The target is a GAF domain-containing protein from Comamonadaceae.

Target sequence: MGVSKGQTLSKIGPPWKHAMNTRQPLRPAASPPTEVCVVTADAAFEAREVSIRRAIGELLLVVRESLRLEVVFVAEIVKGRRVFKHVSTSLDASPVQEGGGNPLEETICQRILDGRLPAVIPNVRALIAEQGLSRDHDALGAHIGVPVHMPDGRLYGMLCGFSLGGSIALDERDVRRLEMAAGTTARLLAQADGRETTQTDPALF

Starting nanobody binder, numbered sequentially along the chain: QVQLQESGGGLVQAGGSLRLSCAASGSISYNDVMTWYRQAPGKQREWVATMRGGGYLRYASSVEGRFTLSRDNAKNTVYLQMNSLKPEDTAVYYCNLNRYASMYWGQGTQVTVSS

Modelled complex:
């Protein structure tokens, strides 16, 4: 803090009027109440987002272990891309990483959404040529995926999981478990936005 | 255990319209995926259009703008309105329901578009 008041010790009397015109090199102490309020609001928002990310990560871990998969992820669909938002993996070097993504048309996710592939795929490698999938899928064995709909009904993206290597027996109960996890994920995502929304018309079927 | 019955196929001149129906033997759930496919002689089965809960509607690029999906929940029926038909739309059209890990198929209905 610059000393205060930019006042030279001139022979002229107390130049408090000049001190108000002089830039003070030292800043007065910041106004704590205003800064605290702003920091508290920002800190509360960031703490909520961190807590929600942790909750989603713990949910994905439980799902991954329960289904005996090596990777489980939540992806957002944004402007024709599938973007990995949350990933749980038992692998040291995972083929999917948070922040990464692919054009949606290249993904198993799109094919599941379109009903061209079922929610459970025992062996992805067997389908690569038939489905026109890229060789990026060569490492995949079993795959399971369901949509994530926000409480207002909007399609957010997908909750998926896969193994590397051999087939894994997954069934309708596993799809139902994953659908429940997708619902919980959606509610947590809605809490991060600070919104409670009216459920859209889920009876469109 | 779901039975699907397609109907509404037939012979139509190019530029004409047809509406296909797919009636399900039971209620169609929010999570069910209703899909139309078609297969022309000597060709692979081709995805045409998909409807899911939440307002999800998607069409193959070859039919987008000309074909429209709709449904009647009271009748457990999904419709495919096909307008501006072209000879290359000639095929057997199949209705499919995907429920969890199961897929159910109808018997197919023939659509023939004459030039």
């Amino acid at each position: 803090m610059g000393v205060s008041k930019g006042q030279t010790l001139s022979k002229i009397g107390p130049p408090w009027k000049h001190a108000m015109n002089t830039r003070q090199p030292l800043r007065p102490a910041a106004s704590p109440p205003t800064e605290v309020c702003v920091v508290t609001a920002d800190a509360a928002f960031e703490a909520r987002e961190v807590s929600i990310r942790r909750a989603i990560g713990e949910l994905l871990l439980v799902v991954r272990e329960s289904l005996r998969l090596e990777v489980v992820f939540v992806a957002e669909i944004v402007k024709g891309r599938r973007v990995f938002k949350h990933v749980s993996t038992s692998l040291d070097a995972s083929p999917v990483q948070e922040g990464g993504g692919n054009p949606l048309e290249e993904t198993i996710c799109q094919r599941i959404l379109d009903g061209r592939l079922p929610a459970v795929i025992p062996n992805v490698r067997a389908l690569i040529a038939e489905q026109g999938l890229s060789r990026d899928h060569d490492a995949l064995g079993a795959h399971i995926g369901v949509p994530v709909h926000m409480p207002d009904g909007r399609l957010y993206g997908m909750l998926c999981g896969f193994s590397l290597g051999g087939s894994i027996a997954l069934d309708e109960r596993d799809v139902r478990r994953l659908e429940m996890a997708a619902g919980t994920t959606a509610r947590l995502l809605a809490q991060a936005d600070g919104r409670e929304t009216t459920q859209t018309d889920p009876a469109l079927f | 255990q779901v039975q699907l019955q397609e109907s509404g196929g037939g012979l139509v001149q190019a530029g004409g319209s047809l509406r296909l129906s797919c009636a399900a033997s039971g209620s169609i759930s929010y999570n069910d995926v209703m899909t139309w496919y078609r297969q022309a002689p000597g060709k692979q089965r081709e995805w045409v259009a998909t409807m899911r809960g939440g307002g999800y509607l998607r069409y193959a690029s070859s039919v987008e703008g000309r074909f429209t999906l709709s449904r009647d929940n009271a009748k457990n029926t999904v419709y495919l309105q096909m307008n501006s038909l072209k000879p290359e739309d000639t095929a057997v059209y199949y209705c499919n329901l995907n429920r969890y890990a199961s897929m159910y198929w109808g018997q197919g209905t023939q659509v023939t578009v004459s030039s």

All structures and binding outcomes described here come from computation rather than experimental measurement.

The first mutant changes Ser29 to Arg in the binder's CDR1, where serine only grazes the target's Phe205. Against the starting design, predicted binding is stronger, and this mutant becomes the baseline. Arg29 lies near the target's like-charged Arg176, which is unlikely to help, while the binder's Arg52 gains packing on the target's Pro147. The benefit may be indirect, since the arginine's own surroundings do not explain it.

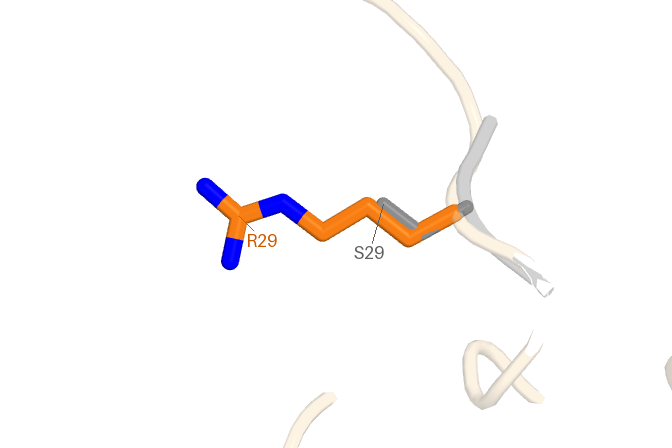
Ser29 to Arg, with the old side chain gray and the new one orange; target residues, blue in the close-ups, are too distant to be drawn here. Only one of the repeated predictions is pictured each time, with dashes for its possible hydrogen bonds; some don't hold up in repeat predictions, and the text doesn't count them.

The next mutant combines Arg58 to Asn in CDR2 with Met103 to Leu in CDR3. Arg58 packs on the target's Asp114 and forms a salt bridge with it, despite the nearby target Arg116, while Met103 rests on the target's Pro118. Given these substitutions, the model expects greatly diminished binding, and both are discarded. No reliable bound arrangement emerges. Losing the salt bridge is a plausible cause, but this pair cannot separate the two effects.

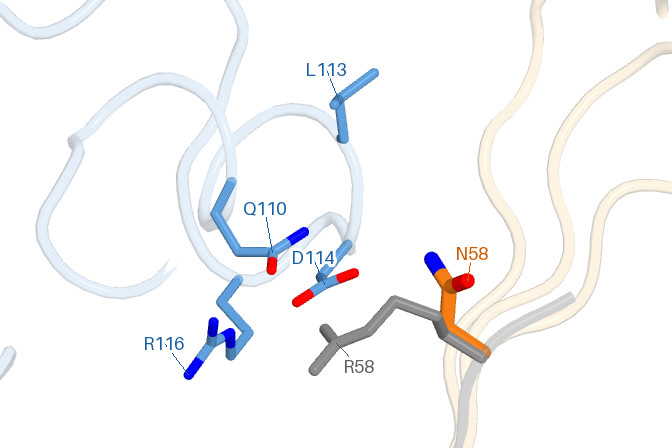
Arg58 to Asn, overlaid on the earlier pose beside the target's Gln110, Leu113, Asp114 and Arg116.

Ala101 to Val enlarges a CDR3 side chain that lies against the target's Val120 and Asp171. The mutant is predicted to associate less readily than the baseline, so alanine stays. Valine touches the same two residues, and the contacts offer no clear reason for the decline.

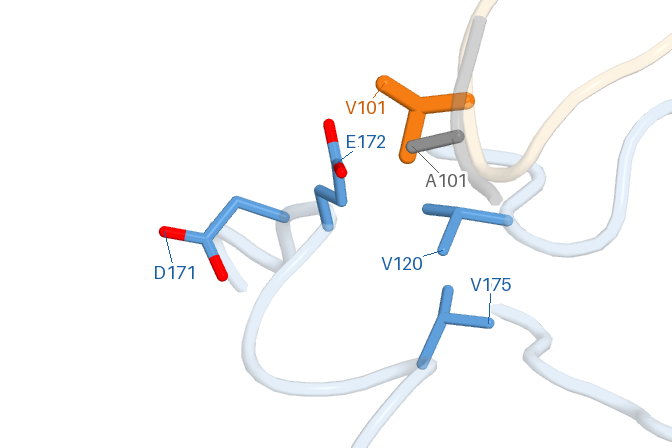
Ala101 to Val, with the target's Val120, Asp171, Glu172 and Val175.

Asn98 to Lys alters a CDR3 residue that just brushes Gly115, Leu117 and Pro118 in a target loop. The modelled association is weaker than in the baseline, and the substitution is dropped. Lysine packs on all three residues and hydrogen bonds to the Gly115 backbone. Among other shifts, the binder's Thr35 loses its hydrogen bond to the target's Asp114 backbone, while the binder's Trp47 gains one. The added contacts may not repay the cost of confining a charged group against a largely nonpolar stretch of loop.

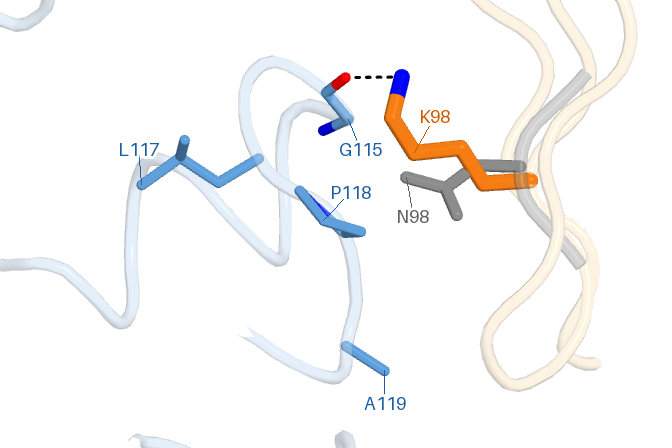
Asn98 to Lys, with the target's Gly115, Leu117, Pro118 and Ala119.

Thr50 to Lys replaces a CDR2 residue that packs on the target's Asp114 and hydrogen bonds to its backbone. This mutant is predicted to bind far worse, and threonine is retained. The model cannot settle on a complex. Although lysine might seem a good partner for aspartate, the position probably needs a short side chain that fits close against the target's main chain.

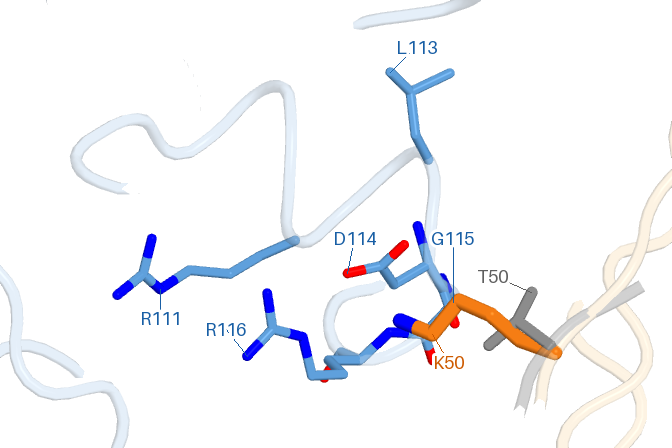
Thr50 to Lys, overlaid on the earlier pose near the target's Arg111, Leu113, Asp114, Gly115 and Arg116.

Arg58 to Thr changes, by itself, the CDR2 arginine that packs and pairs with the target's Asp114. The predicted interaction suffers severely, leaving the baseline unchanged. Again there is no dependable pose. Threonine, like asparagine, lacks arginine's reach and charge, so both results suggest that the salt bridge is worth much more than any repulsion from the target's Arg116 costs.

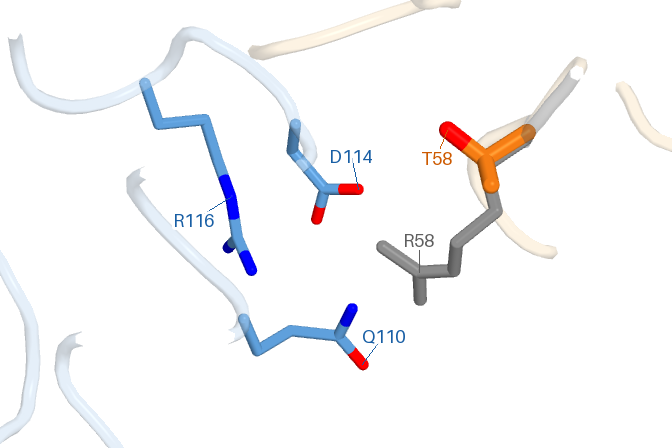
Arg58 to Thr, overlaid on the earlier pose beside the target's Gln110, Asp114 and Arg116.

Tyr100 to Trp exchanges aromatic rings in CDR3, where tyrosine lies across Glu172, Val175, Arg176 and Glu179 of a target helix. Compared with the baseline, computed binding is weaker, so tyrosine remains. Tryptophan keeps only the Glu179 contact. The binder's Val33 also leaves the target's Gly115, and its Arg52 loses both the Pro147 packing and a hydrogen bond to the target's Ile112 backbone. The larger ring apparently fits the helix poorly and unsettles other parts of the interface.

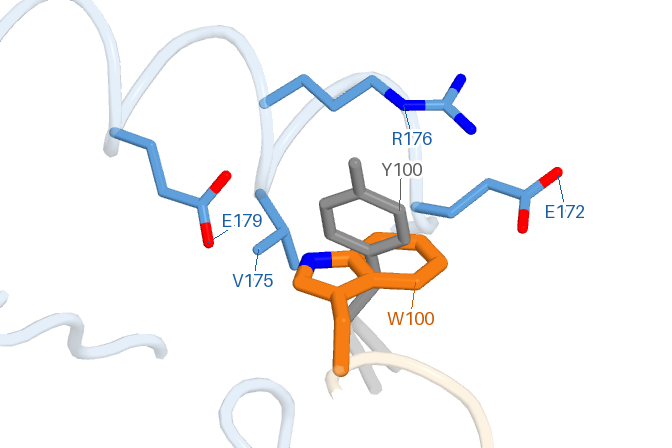
Tyr100 to Trp, with the target's Glu172, Val175, Arg176 and Glu179.

Asn98 to Gln adds one methylene to the CDR3 amide that skims the target's Gly115, Leu117 and Pro118. With this substitution, binding is expected to improve, and the mutant becomes the baseline. Glutamine packs on Pro118 and hydrogen bonds to the target's Ala119 backbone, although the binder's Val33 loses its packing on Gly115. It probably supplies the reach that asparagine lacks without the charge that lysine brings.

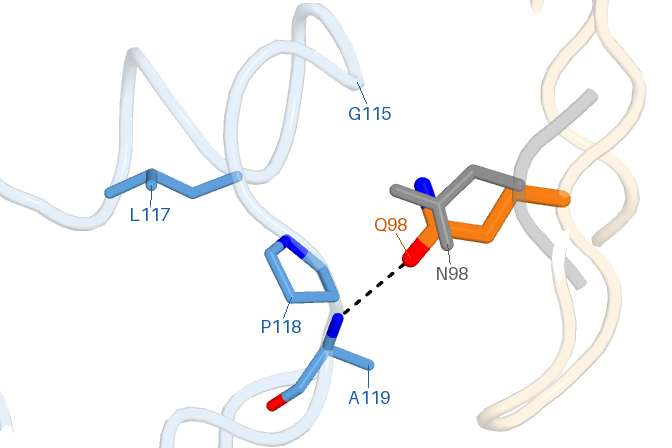
Asn98 to Gln, with the target's Gly115, Leu117, Pro118 and Ala119.

Gln98 to Phe puts an aromatic ring in place of that amide, which touches the target's Pro118 and Ala119. In the model, the mutant associates far less readily than the baseline, and glutamine is kept. No convincing complex is found. Phenylalanine cannot supply the hydrogen bond, and its rigid ring may be too broad for the space beside the loop.

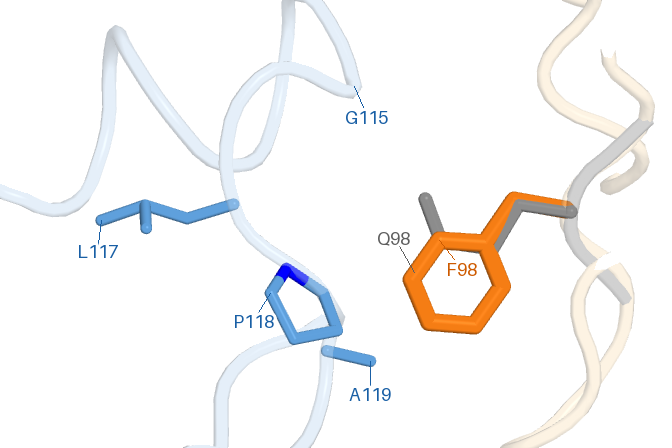
Gln98 to Phe, overlaid on the earlier pose near the target's Gly115, Leu117, Pro118 and Ala119.

Gly55 to Arg adds a long, charged side chain at a CDR2 position with no consistent target contact. The predicted association is much weaker than in the baseline, so glycine stays. The binder's placement becomes uncertain, and no lost contact accounts for this. Glycine tolerates backbone angles that other residues disfavor, and it may shape the turn that positions the binder's Arg52 and Tyr56.

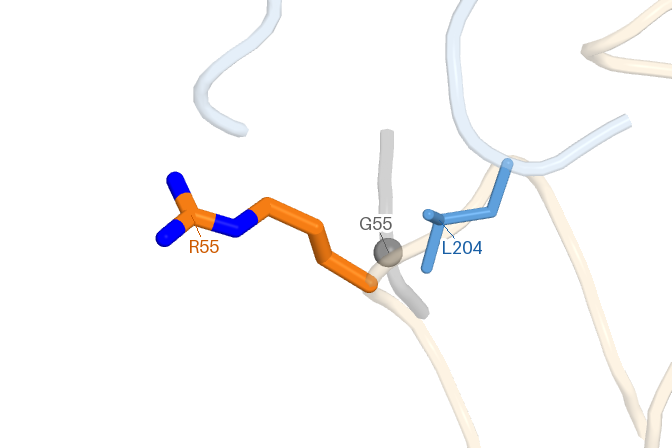
Gly55 to Arg, overlaid on the earlier pose near the target's Leu204.

Ile28 to Tyr alters a CDR1 residue that packs on the target's terminal Phe205. The mutant is predicted to bind about as well as the baseline and is not carried forward. Tyrosine maintains that packing, and the binder's Asp32 also comes to touch Phe205. Either an aliphatic or an aromatic surface seems adequate here.

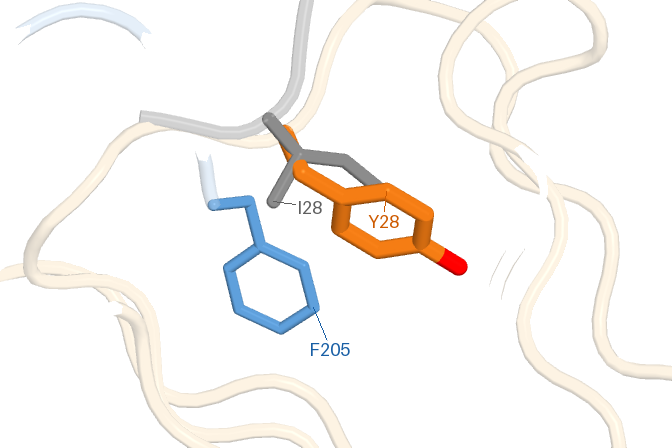
Ile28 to Tyr, with the target's Phe205.

Val33 to Tyr enlarges a CDR1 residue in light contact with the target's Leu113, Asp114 and Gly115. The computed interaction suffers greatly, and valine is retained. The binder adopts a different pose, in which tyrosine packs on the target's Val175 and Glu179 and hydrogen bonds to the latter. The ring probably has no room in the original arrangement, and its new contacts do not compensate for the displacement.

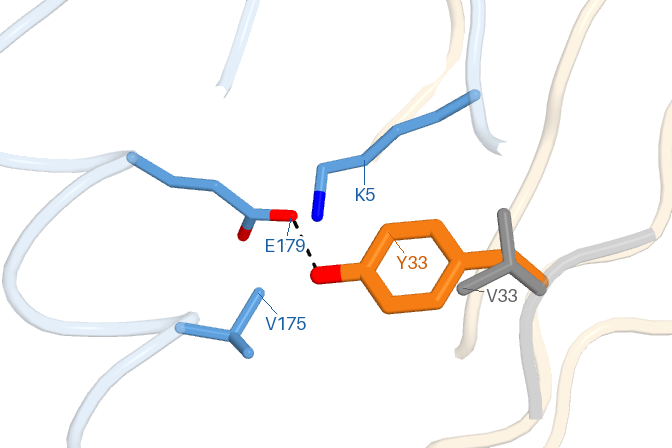
Val33 to Tyr, with the old binder overlaid on the new pose near the target's Lys5, Val175 and Glu179.

Tyr100 to Gln removes the CDR3 ring that spans the target's Glu172, Val175, Arg176 and Glu179. Relative to the baseline, predicted binding is far weaker, and tyrosine again remains. The model gives no trustworthy pose. Together with the tryptophan result, this suggests that the helix needs a flat surface of about tyrosine's size, which a flexible amide cannot provide.

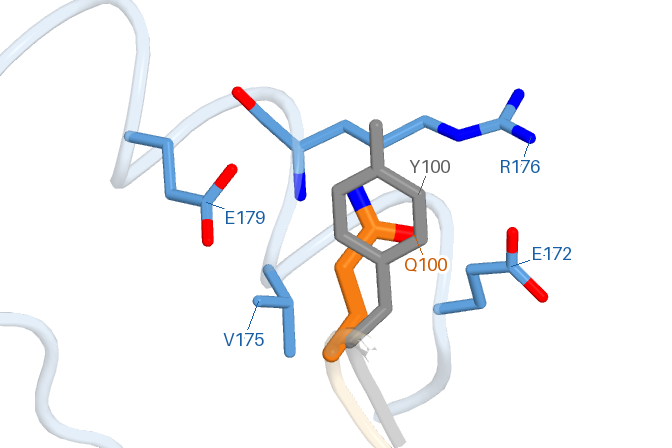
Tyr100 to Gln, overlaid on the earlier pose beside the target's Glu172, Val175, Arg176 and Glu179.

Gly54 to Ala adds a methyl group where CDR2 passes lightly over the target's His149 and Gly153. Given this substitution, the model expects sharply diminished binding, so the baseline stands. No bound position is well supported. Even a methyl may crowd the target here, or the turn may depend on glycine's backbone freedom, as proposed for its neighbor.

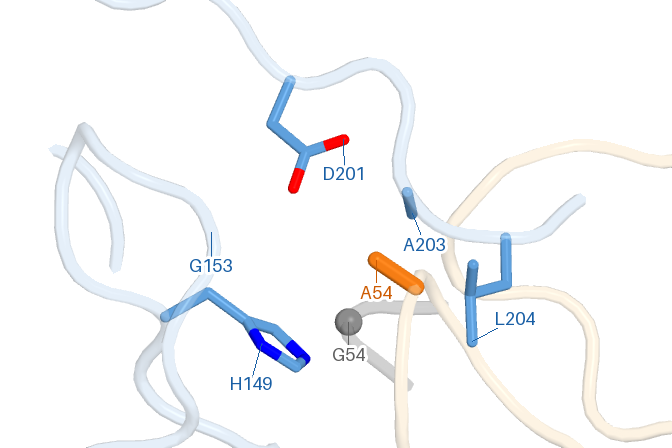
Gly54 to Ala, overlaid on the earlier pose near the target's His149, Gly153, Asp201, Ala203 and Leu204.

Tyr30 to Ile replaces a CDR1 ring that packs on the target's His149 and Pro202 and hydrogen bonds to His149 and the Gly153 backbone. The mutant is predicted to associate more readily and becomes the baseline. Isoleucine keeps only the His149 packing, while the binder's Ser102 gains a hydrogen bond to the target's Glu172. The smaller side chain may let the binder seat more comfortably, a reminder that a residue with more contacts does not always make a better interface.

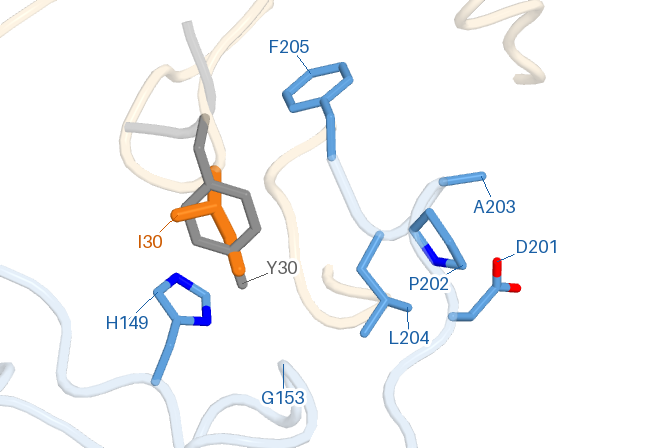
Tyr30 to Ile, with the target's His149, Gly153 and residues Asp201 through Phe205.

Ile30 to Tyr is next paired with Asn31 to Ser, also in CDR1. Ile30 rests on the target's His149, while Asn31 packs on and hydrogen bonds to the target's Glu179. The modelled association is far weaker than in the baseline, and neither substitution is kept. Tyrosine recovers contacts with the target's Gly153 and Pro202, but serine finds no lasting partner. The binder's Ile28 and Met34 lose the target's Phe205, and its Gln98 loses the hydrogen bond to Ala119, although its Arg58 gains packing on Asp114. Undoing the previous gain probably explains part of the decline, and losing the Glu179 contact may add to it.

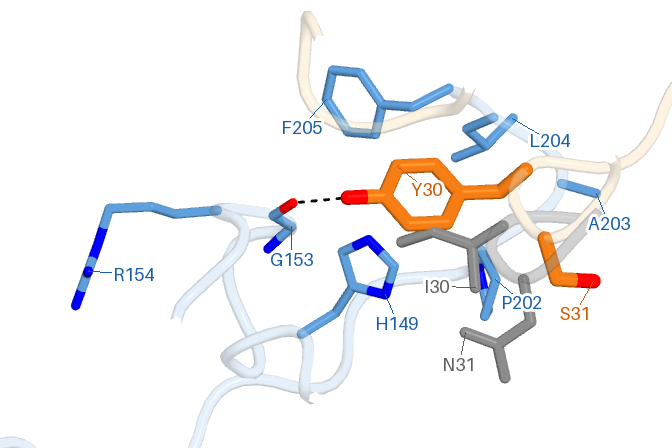
Ile30 to Tyr in the mutant also carrying Asn31 to Ser, with the target's His149, Gly153, Arg154 and Pro202 through Phe205.

Thr35 to Ala in CDR1 is combined with Ala101 to Val in CDR3. In this baseline, Thr35 only grazes the target's Asp114 and Gly115, and Ala101 packs on the target's Glu172. The mutant is predicted to bind better, and both substitutions are kept. Ala35 still skims Asp114, and Val101 still packs on Glu172. The binder's Gln98 now packs on the target's Gly115 and moves its backbone hydrogen bond there from Ala119. The binder's Asn31 gains a hydrogen bond to the target's His149, while its Ser102 loses the one to Glu172. Trimming residue 35 may make room for the glutamine, but neither substitution can be credited alone. Valine was unfavorable in an earlier baseline, so its effect may depend on context, or Ala35 may outweigh it.

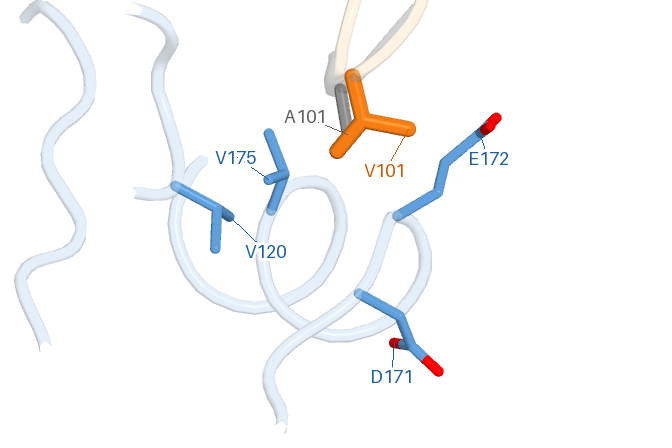
Ala101 to Val in the mutant also carrying Thr35 to Ala, with the target's Val120, Asp171, Glu172 and Val175.

This last mutant is the best design overall, with a confidently modelled interface and far stronger predicted binding than the starting nanobody. It carries Ser29 to Arg, Tyr30 to Ile, Thr35 to Ala, Asn98 to Gln and Ala101 to Val.

Final sequence: QVQLQESGGGLVQAGGSLRLSCAASGSIRINDVMAWYRQAPGKQREWVATMRGGGYLRYASSVEGRFTLSRDNAKNTVYLQMNSLKPEDTAVYYCNLQRYVSMYWGQGTQVTVSS

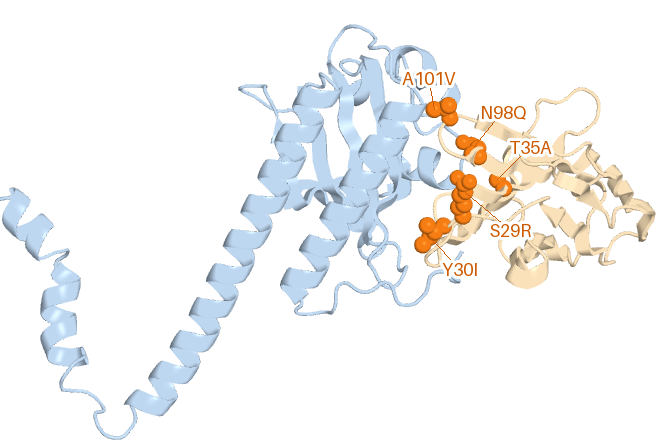
The final complex, with the target pale blue, the binder pale orange and the side chains that differ from the start shown as orange spheres.

The predictions favor a binder that grips the target's helix end and loop around Asp114 and Gly115. This calls for a long, positive Arg58 to pair with Asp114, a short, polar Thr50 against its backbone, and a neutral Gln98 that reaches the loop. The binder's Tyr37, Trp47, Arg52 and Tyr56 also contact this region, though they remain untested. On the target's helix from Glu172 to Glu179, the predictions favor the ring of Tyr100, with the amide of Asn31 probably helping at Glu179. The target's His149 suits a compact, hydrophobic Ile30, and its Phe205 is met by the binder's Ile28, Met34, Met51, Arg71 and Val78, with position 28 also accepting tyrosine. Arg29 is favored for unclear reasons, and Ala35 and Val101 are supported only as a pair.

The same predictions argue against replacing the binder's Gly54 or Gly55, shortening Arg58, placing lysine at 50 or 98, introducing rings at 33 or 98, or exchanging Tyr100 for tryptophan or glutamine. Across this surface, they reward a close fit more than added bulk.